# Reading Substitutions in a Nanobody Against a MerR-Type Domain

The target is the HTH merR-type domain-containing protein from Candidatus Woesebacteria.

Target sequence: MADEAKKKKVRLDDLPDLLTVREVAEILRVSPLTIKRWGKRGKLPAIRINSRGDRRYKKEAVLWLLGMQEKSE

Starting nanobody, numbered sequentially along the chain: QVQLQESGGGLVQPGGSLTLSCAASGYTSNTIYIGWFRQAPGKENEGVAAIFSSSGSITYADSVKGRFTISRDNAKDTVYLRMNSLKPEDTAIYYCASLTKDSLGYILTSYWGQGTQVTVSS

A model of the two together, with the target as the first chain:
Amino acid sequence: MADEAKKKKVRLDDLPDLLTVREVAEILRVSPLTIKRWGKRGKLPAIRINSRGDRRYKKEAVLWLLGMQEKSE
Amino acid sequence: QVQLQESGGGLVQPGGSLTLSCAASGYTSNTIYIGWFRQAPGKENEGVAAIFSSSGSITYADSVKGRFTISRDNAKDTVYLRMNSLKPEDTAIYYCASLTKDSLGYILTSYWGQGTQVTVSS
Repeated sequence: MADEAKKKKVRLDDLPDLLTVREVAEILRVSPLTIKRWGKRGKLPAIRINSRGDRRYKKEAVLWLLGMQEKSE
Repeated sequence: QVQLQESGGGLVQPGGSLTLSCAASGYTSNTIYIGWFRQAPGKENEGVAAIFSSSGSITYADSVKGRFTISRDNAKDTVYLRMNSLKPEDTAIYYCASLTKDSLGYILTSYWGQGTQVTVSS
């Protein structure tokens, strides 16, 4: 089997402290719509960075939510 | 290999206080955070508080801000959760948990303690 593990992946340490919706979607494996819905509920607060309403998310908040998702039952 | 063991749970009256401890071993530069989660009967798992290893930053759930304090004693590899002004809604099993990455930074693994019961009852 060809080793696809050598394809480029974004290492966690290479990500900035503030993430775009797309970056969050890749980490959490959920749709951008779900991420925006979580922002409205306060589960993953969004930071608006300009008059266009572009959203950013704190990497640490995303990682904390990811750890919660990984608890299996 | 991260190993986590909680202690300090118990029965307490509303308005009371408890301090939970988490003895942790196997920390590496790959540890992202260590913190506390809780699960009440019939409810989803909820993050309570966390300390991020590289930044030292601390995050709290909105429901516990101002009442709970997370801290770390680096000399003892122990993380504490001091809980004040406890309410019946805080009743849950509290888990110490850690998120780690593999050496390449691609695979994330969480480690969980066995949990400690906190009951707040009038």

Every structure and every verdict on binding here is computed; no laboratory affinity measurement supports them.

## Trial 1

In the starting design, which is the first working design, Y33 (CDR1) packs on the target's W64 and L99 (CDR3) on its L63, while T109 (CDR3) has no steady contact. What happens with Y33->L, L99->F and T109->Y together?

The trio is predicted to be severely damaging, and the working design stays as it is. The model finds no reliable placement for the variant, so there are no new contacts to read. One plausible reason is that L33 lacks the aromatic ring that Y33 lays against W64.

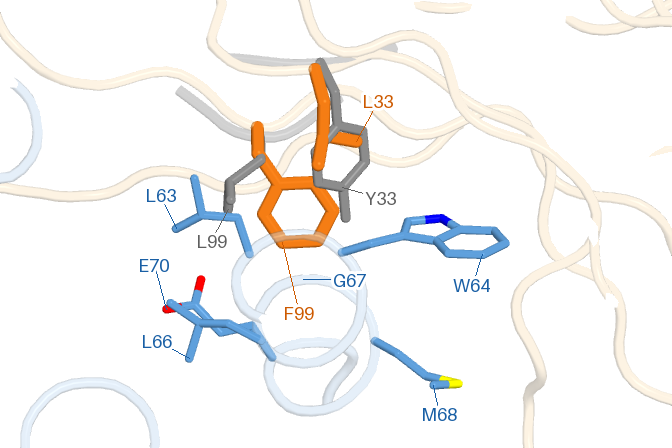
Close-up of Y33->L and L99->F laid onto the earlier design's pose, with old side chains gray, new ones orange and target residues, including L63 and W64, blue. The close-ups each come from a single predicted structure, whose polar contacts are dashed; the description keeps to bonds found in a majority of the models.

## Trial 2

Y33 is tested again, now as Y33->H, alongside two CDR2 substitutions: S57->R, where S57 hydrogen-bonds to the target's E60, and T59->S, where T59 packs on W64. Does this set suit the surface better?

Predicted binding is far weaker, and none of the three is kept. The variant's pose is too uncertain to interpret. Histidine is a smaller, more polar ring than tyrosine, which may suit W64 less well, but the trial cannot separate the three changes.

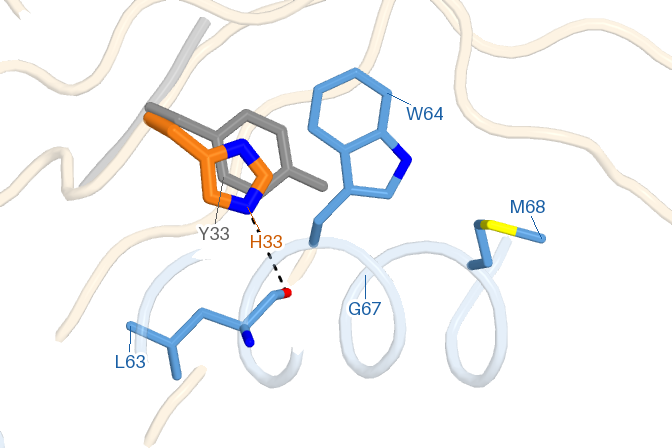
Close-up of Y33->H with target residues L63, W64, G67 and M68.

## Trial 3

What if charge is added at three places? A50->D replaces a CDR2 residue that packs on W64, S57->D one that hydrogen-bonds to E60, and Y106->K a CDR3 residue that packs on the target's K9 and R11.

The variant is expected to be a much weaker binder, so the working design is unchanged. Again no dependable pose emerges. Like charges probably contribute: D57 would face the acidic E60, and K106 the basic K9 and R11.

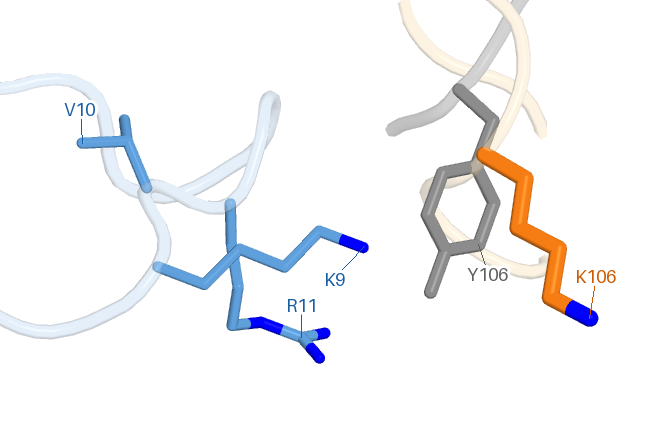
Close-up of Y106->K with target residues K9, V10 and R11.

## Trial 4

F52 (CDR2) packs on E60, and S110 (CDR3) only grazes G67, E70 and K71 of the target. How does the design fare with F52->Y and S110->E?

This pair is predicted to diminish binding greatly, and it is dropped. The model cannot place the variant with confidence. A possible reason is size, since glutamate is much bulkier than the serine it replaces beside the target.

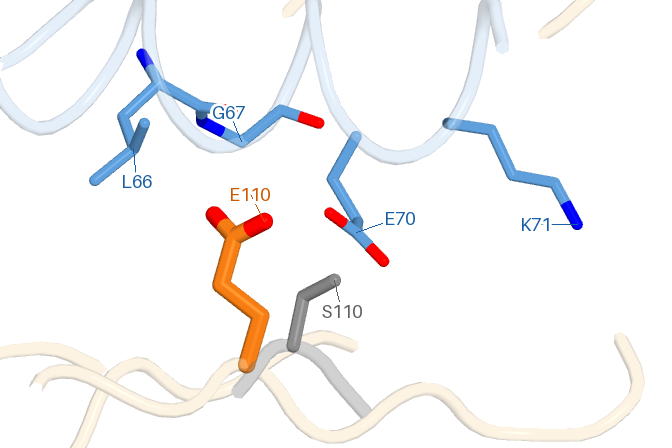
Close-up of S110->E with target residues L66, G67, E70 and K71.

## Trial 5

F52->Y returns, this time with S110->K and K101->E. K101 (CDR3) forms a salt bridge with the target's D13. Does a positive charge at 110 change the picture?

It does not: the variant is predicted to bind much more weakly, and the working design stands. There is no trustworthy pose. K101->E offers one likely cause, because it swaps an attraction to D13 for a repulsion, though F52->Y and a bulky residue 110 are common to this trial and the one before.

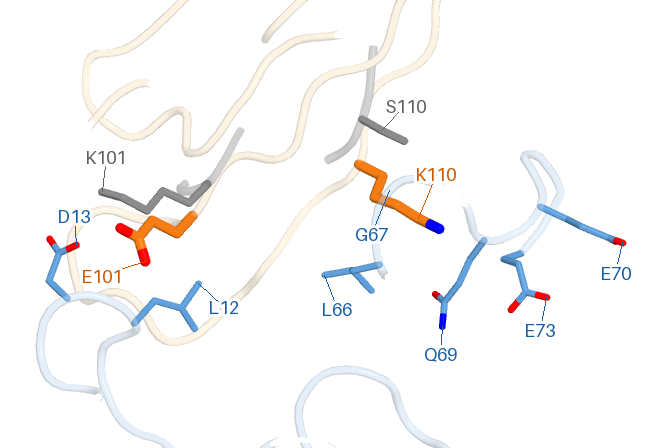
Close-up of S110->K and K101->E with target residues including D13, G67 and E70.

## Trial 6

S54 (CDR2), T109 and Y111 (both CDR3) have no steady contact with the target. What do S54->D, T109->P and Y111->D bring?

Together they are predicted to boost binding by a large margin, and all three are carried forward. P109 now packs on the target's S72, and D111 hydrogen-bonds to it. Elsewhere F52 gains L63, and I107 packs on V10 and pairs with it backbone to backbone, while K101 loses its salt bridge and L108 its packing on L66. The new polar and packing contacts at S72 may help, but D54 still touches nothing, and no single substitution can be credited.

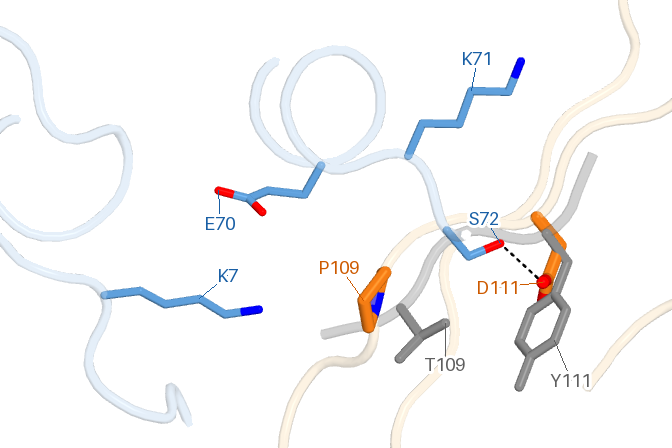
Close-up of T109->P and Y111->D with target residues K7, E70, K71 and S72.

## Trial 7

Y33 now packs on L63 and W64, and its side chain hydrogen-bonds to the backbone of W64. P109 packs on S72. Can the working design absorb Y33->L and P109->E?

The two are predicted to be badly damaging and are not adopted. L33 keeps only L63. E109 packs on E70 and lies close to E4, both acidic like itself, so charge repulsion is a reasonable suspect. F52 also loses L63, and S110 loses its backbone pairing with E70 and S72, keeping just one backbone hydrogen bond to E70.

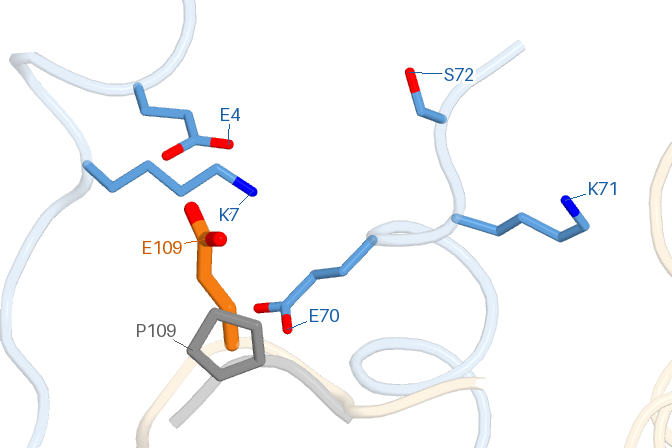
Close-up of P109->E with target residues E4, K7, E70, K71 and S72.

## Trial 8

L104 (CDR3) makes a hydrogen bond to R11 through its backbone. What follows from L104->G, combined with P109->T, which restores the starting residue at 109?

Predicted binding is far weaker, and the working design keeps L104 and P109. No firm pose is available. Glycine still has a backbone to offer, but its flexibility may hold the loop less well.

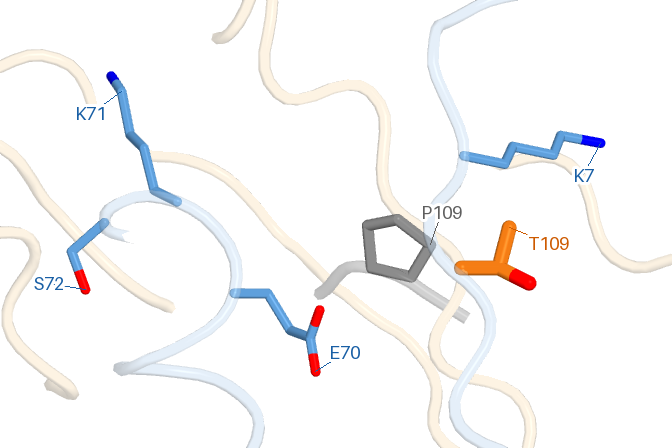
Close-up of P109->T with target residues K7, E70, K71 and S72.

## Trial 9

F52 packs on E60 and L63 in the working design. If F52->N is paired once more with P109->T, which costs the packing on S72, what is the verdict?

The variant is expected to be a much weaker binder and is set aside. Its placement is unresolved. Asparagine is small and polar, so it probably covers the greasy L63 poorly.

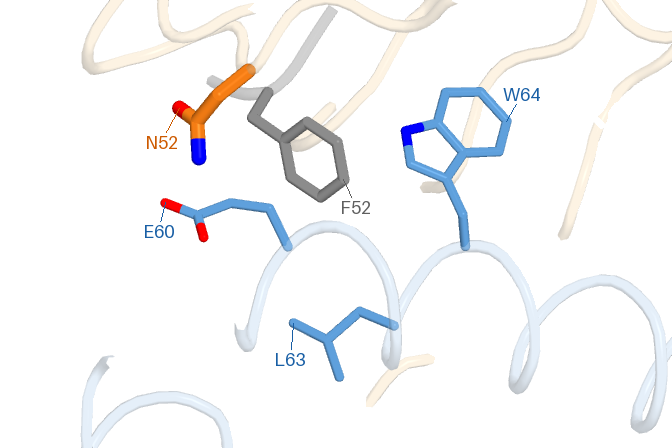
Close-up of F52->N with target residues E60, L63 and W64.

## Trial 10

Three packing residues change at once: I32->F in CDR1, where I32 packs on L12; F52->L, at the residue on E60 and L63; and Y106->F, at the residue on K9 and R11. Are such greasy-for-greasy or ring-for-ring swaps harmless?

Not in the prediction, which has them severely damaging; all three are rejected. The model gives no clear view of the variant. Altered side-chain size at 32 and 52 may spoil the packing, but the trial cannot say which change matters most.

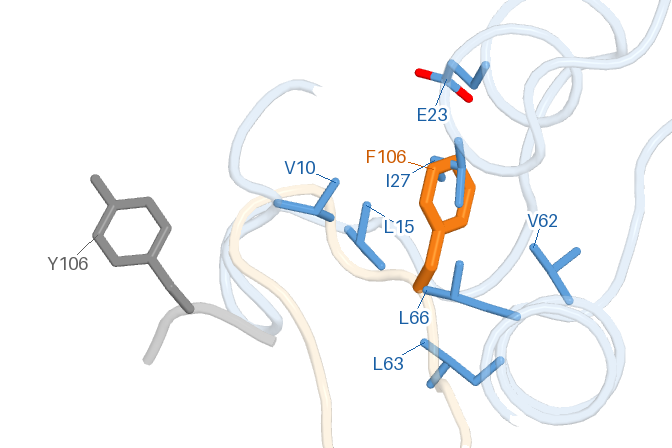
Close-up of Y106->F laid onto the earlier design's pose, with target residues including V10, L63 and L66.

## Trial 11

Y33->F removes the hydroxyl from a residue that packs on L63 and W64 and hydrogen-bonds to W64's backbone. S57->K replaces a serine hydrogen-bonded to E60. Is the exchange worthwhile?

The pair is predicted to be advantageous, plainly so, and both substitutions join the working design. F33 keeps its packing on L63 and W64 without the hydrogen bond. K57 packs on E60 and forms a salt bridge with it, despite the nearby K58, and P109 gains K71. The attraction between K57 and E60 is a likely source of the gain.

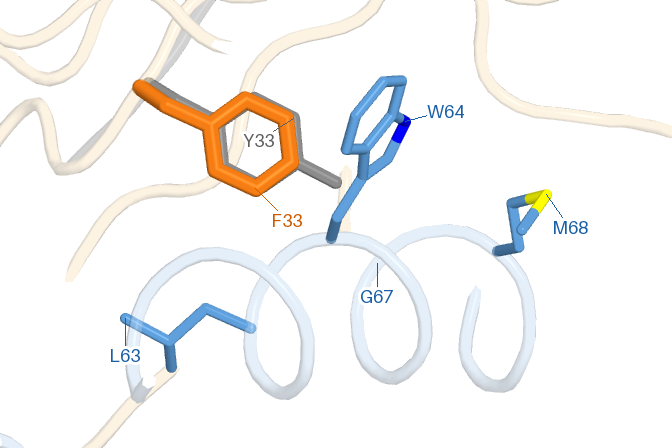
Close-up of Y33->F with target residues L63, W64, G67 and M68.

## Trial 12

I32 still packs on L12, and Y106 on K9 and R11. Do the gentle changes I32->L and Y106->F pass?

They are predicted to diminish binding greatly, so neither is kept. No reliable pose comes with the variant. The earlier contacts do not explain so large a drop from a reshaped aliphatic side chain and one lost hydroxyl.

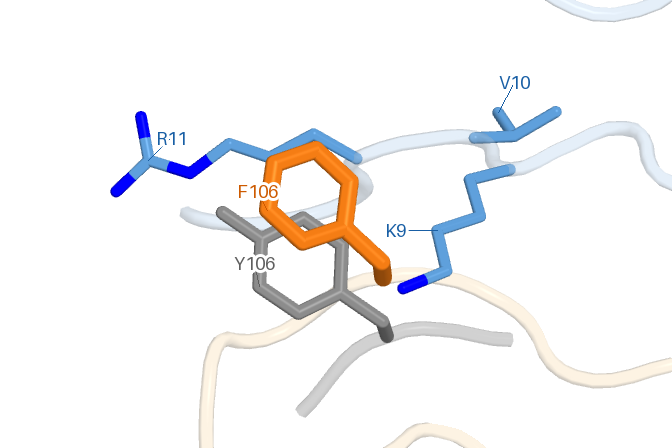
Close-up of Y106->F with target residues K9, V10 and R11.

## Trial 13

G105 (CDR3) pairs backbone to backbone with L12. What does G105->H do alongside F52->I, at the residue on E60 and L63, and L99->I, at the residue on L63?

The combination is predicted to bind much more weakly, and the working design is retained. The modelled pose is not dependable. Histidine adds bulk where glycine has no side chain, which may disturb the loop, though the other two changes could also contribute.

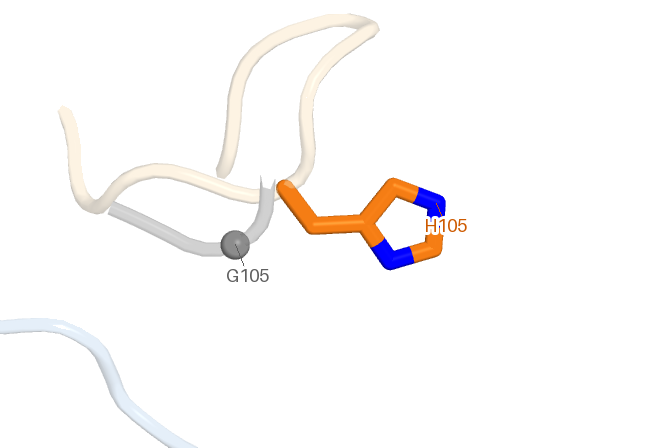
Close-up of G105->H laid onto the earlier design's pose, where no target residue is close enough to be drawn.

## Trial 14

P109 packs on K71 and S72, and D111 hydrogen-bonds to S72. How do P109->S and D111->Y compare?

The pair is predicted to be tolerated, with binding about level; the working design nonetheless keeps P109 and D111. S109 and Y111 both pack on S72, and the side chain of S110 gains a hydrogen bond to K71's backbone. These contacts may offset the ones lost.

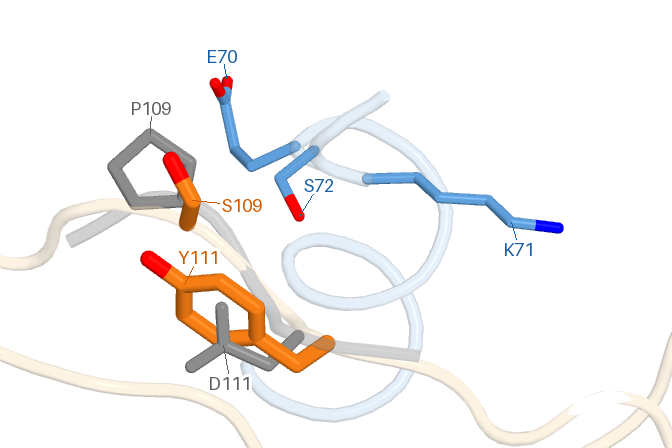
Close-up of P109->S and D111->Y with target residues E70, K71 and S72.

## Trial 15

P109->S appears again, now with D54->E at a CDR2 position that has no steady contact. Is the result the same?

No: predicted binding is far weaker, and both substitutions are discarded. S109 merely brushes E70, and E54 touches nothing steadily. S110 packs on E70 but loses its hydrogen bonds to S72, while F33 loses L63. Those losses fit a weaker interface, yet they do not clearly explain the size of the fall.

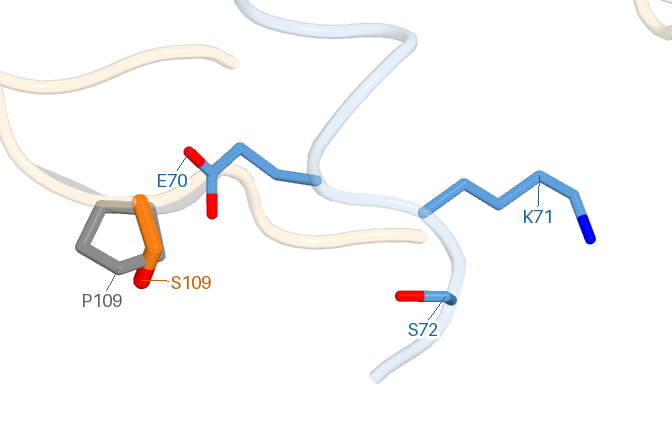
Close-up of P109->S with target residues E70, K71 and S72.

## Trial 16

I107 (CDR3) packs on V10, L12 and L66 and pairs with V10 through its backbone; G105 does the same backbone pairing with L12. What do I107->F and G105->S do?

They are predicted to be severely damaging, and the working design is unchanged. No confident placement exists to inspect. Both new side chains are larger than the old ones, so crowding is a fair guess.

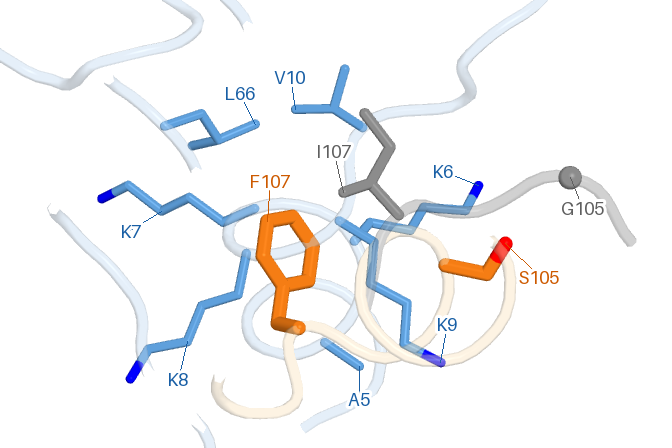
Close-up of I107->F and G105->S laid onto the earlier design's pose, with target residues including K9, V10 and L66.

## Trial 17

S55 (CDR2) now only skims E60, T59 packs on W64, and K101 lightly touches L12. What is the effect of S55->R, T59->R and K101->S?

The trio is expected to make a stronger binder, by a plain margin, and all three are carried forward. R59 packs on both A61 and W64, R55 comes just within reach of D17, and S101 has no steady contact. F33 loses L63, and D54 now sits near the like-charged E60. The longer R59 probably helps by covering more of the helix, but its share of the gain is not isolated.

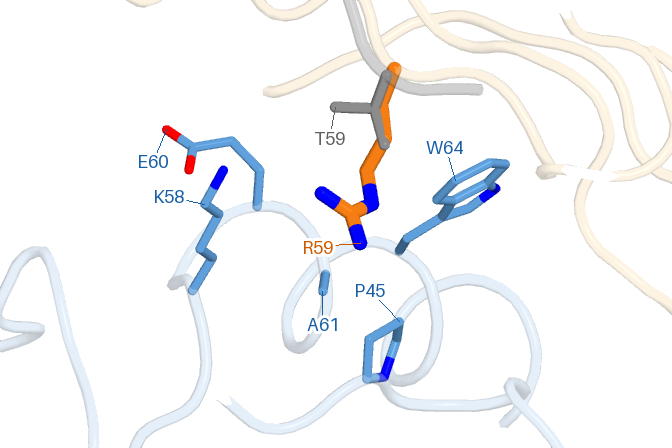
Close-up of T59->R with target residues P45, K58, E60, A61 and W64.

## Trial 18

Three CDR3 contacts are altered: Y106->V, at the residue on K9 and R11; I107->N, at the one among V10, L12 and L66; and P109->R, at the one on K71 and S72. Does the loop cope?

The prediction says no, with binding much weaker, and the working design keeps all three residues. The variant has no settled pose. Polar asparagine is likely a poor match for I107's greasy neighbors.

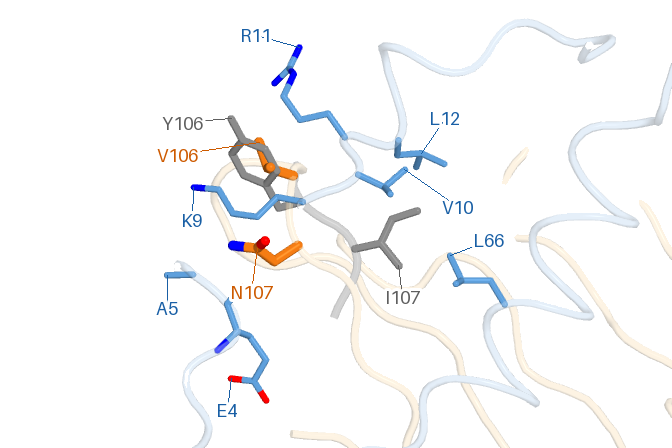
Close-up of I107->N and Y106->V laid onto the earlier design's pose, with target residues including V10, R11, L12 and L66.

## Trial 19

L99 packs on L63, and Y106 on K9 and R11. S110 packs on G67 and hydrogen-bonds through side chain and backbone along G67, E70 and S72. What becomes of L99->A, Y106->E and S110->Q?

Together they are predicted to diminish binding greatly, and none is adopted. The model offers no usable pose. Alanine is probably too small to replace L99 on L63; E106 has a charge opposite to K9 and R11, yet that does not rescue the set.

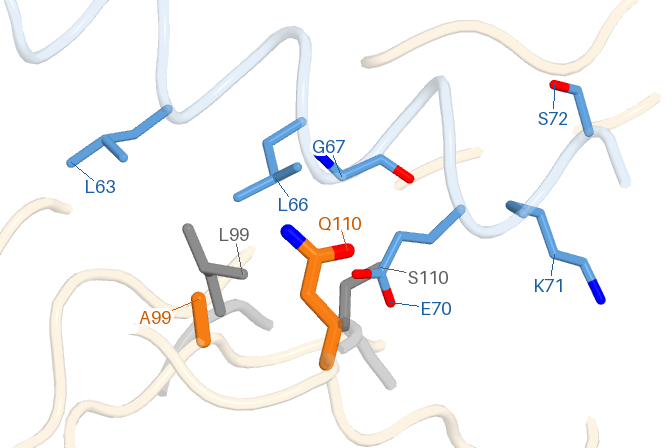
Close-up of S110->Q and L99->A with target residues including L63, G67, E70 and S72.

## The final design

The working design after trial 17 is the overall best, and is predicted to bind far more tightly than the starting one. It carries Y33->F, S54->D, S55->R, S57->K, T59->R, K101->S, T109->P and Y111->D.

Final sequence: QVQLQESGGGLVQPGGSLTLSCAASGYTSNTIFIGWFRQAPGKENEGVAAIFSDRGKIRYADSVKGRFTISRDNAKDTVYLRMNSLKPEDTAIYYCASLTSDSLGYILPSDWGQGTQVTVSS

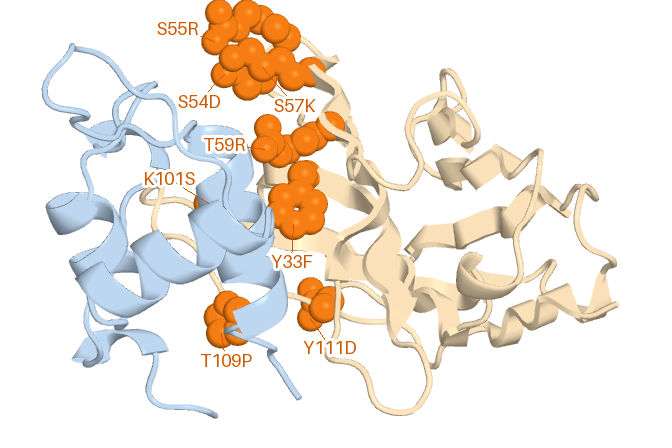
The whole final complex, with the target pale blue, the binder pale orange and the side chains that differ from the start as orange spheres.

## What this target wants from a binder

On the target's helices, the predictions favor an aromatic residue at 33 against W64, with phenylalanine sufficing, and phenylalanine at 52 over E60 and L63. Leucine at 99 covers L63, and isoleucine at 32 covers L12. Lysine at 57 suits the acidic E60, and arginine at 59 reaches A61 and W64.

Along the loops, CDR3 appears to work best with G105 and I107 kept beside L12 and V10, tyrosine at 106 on K9 and R11, and the small S110 near G67, E70 and S72. Proline at 109 and aspartate at 111 suit K71 and S72, though serine and tyrosine there together come out level.

The predictions advise against acids at 57 and 109, lysine at 106, a polar residue at 107, and bulk at 105 or 110. Because every trial combines substitutions, these remain leanings, not isolated effects. D54 is the least explained: it arrives with a large gain but makes no favorable contact with the target.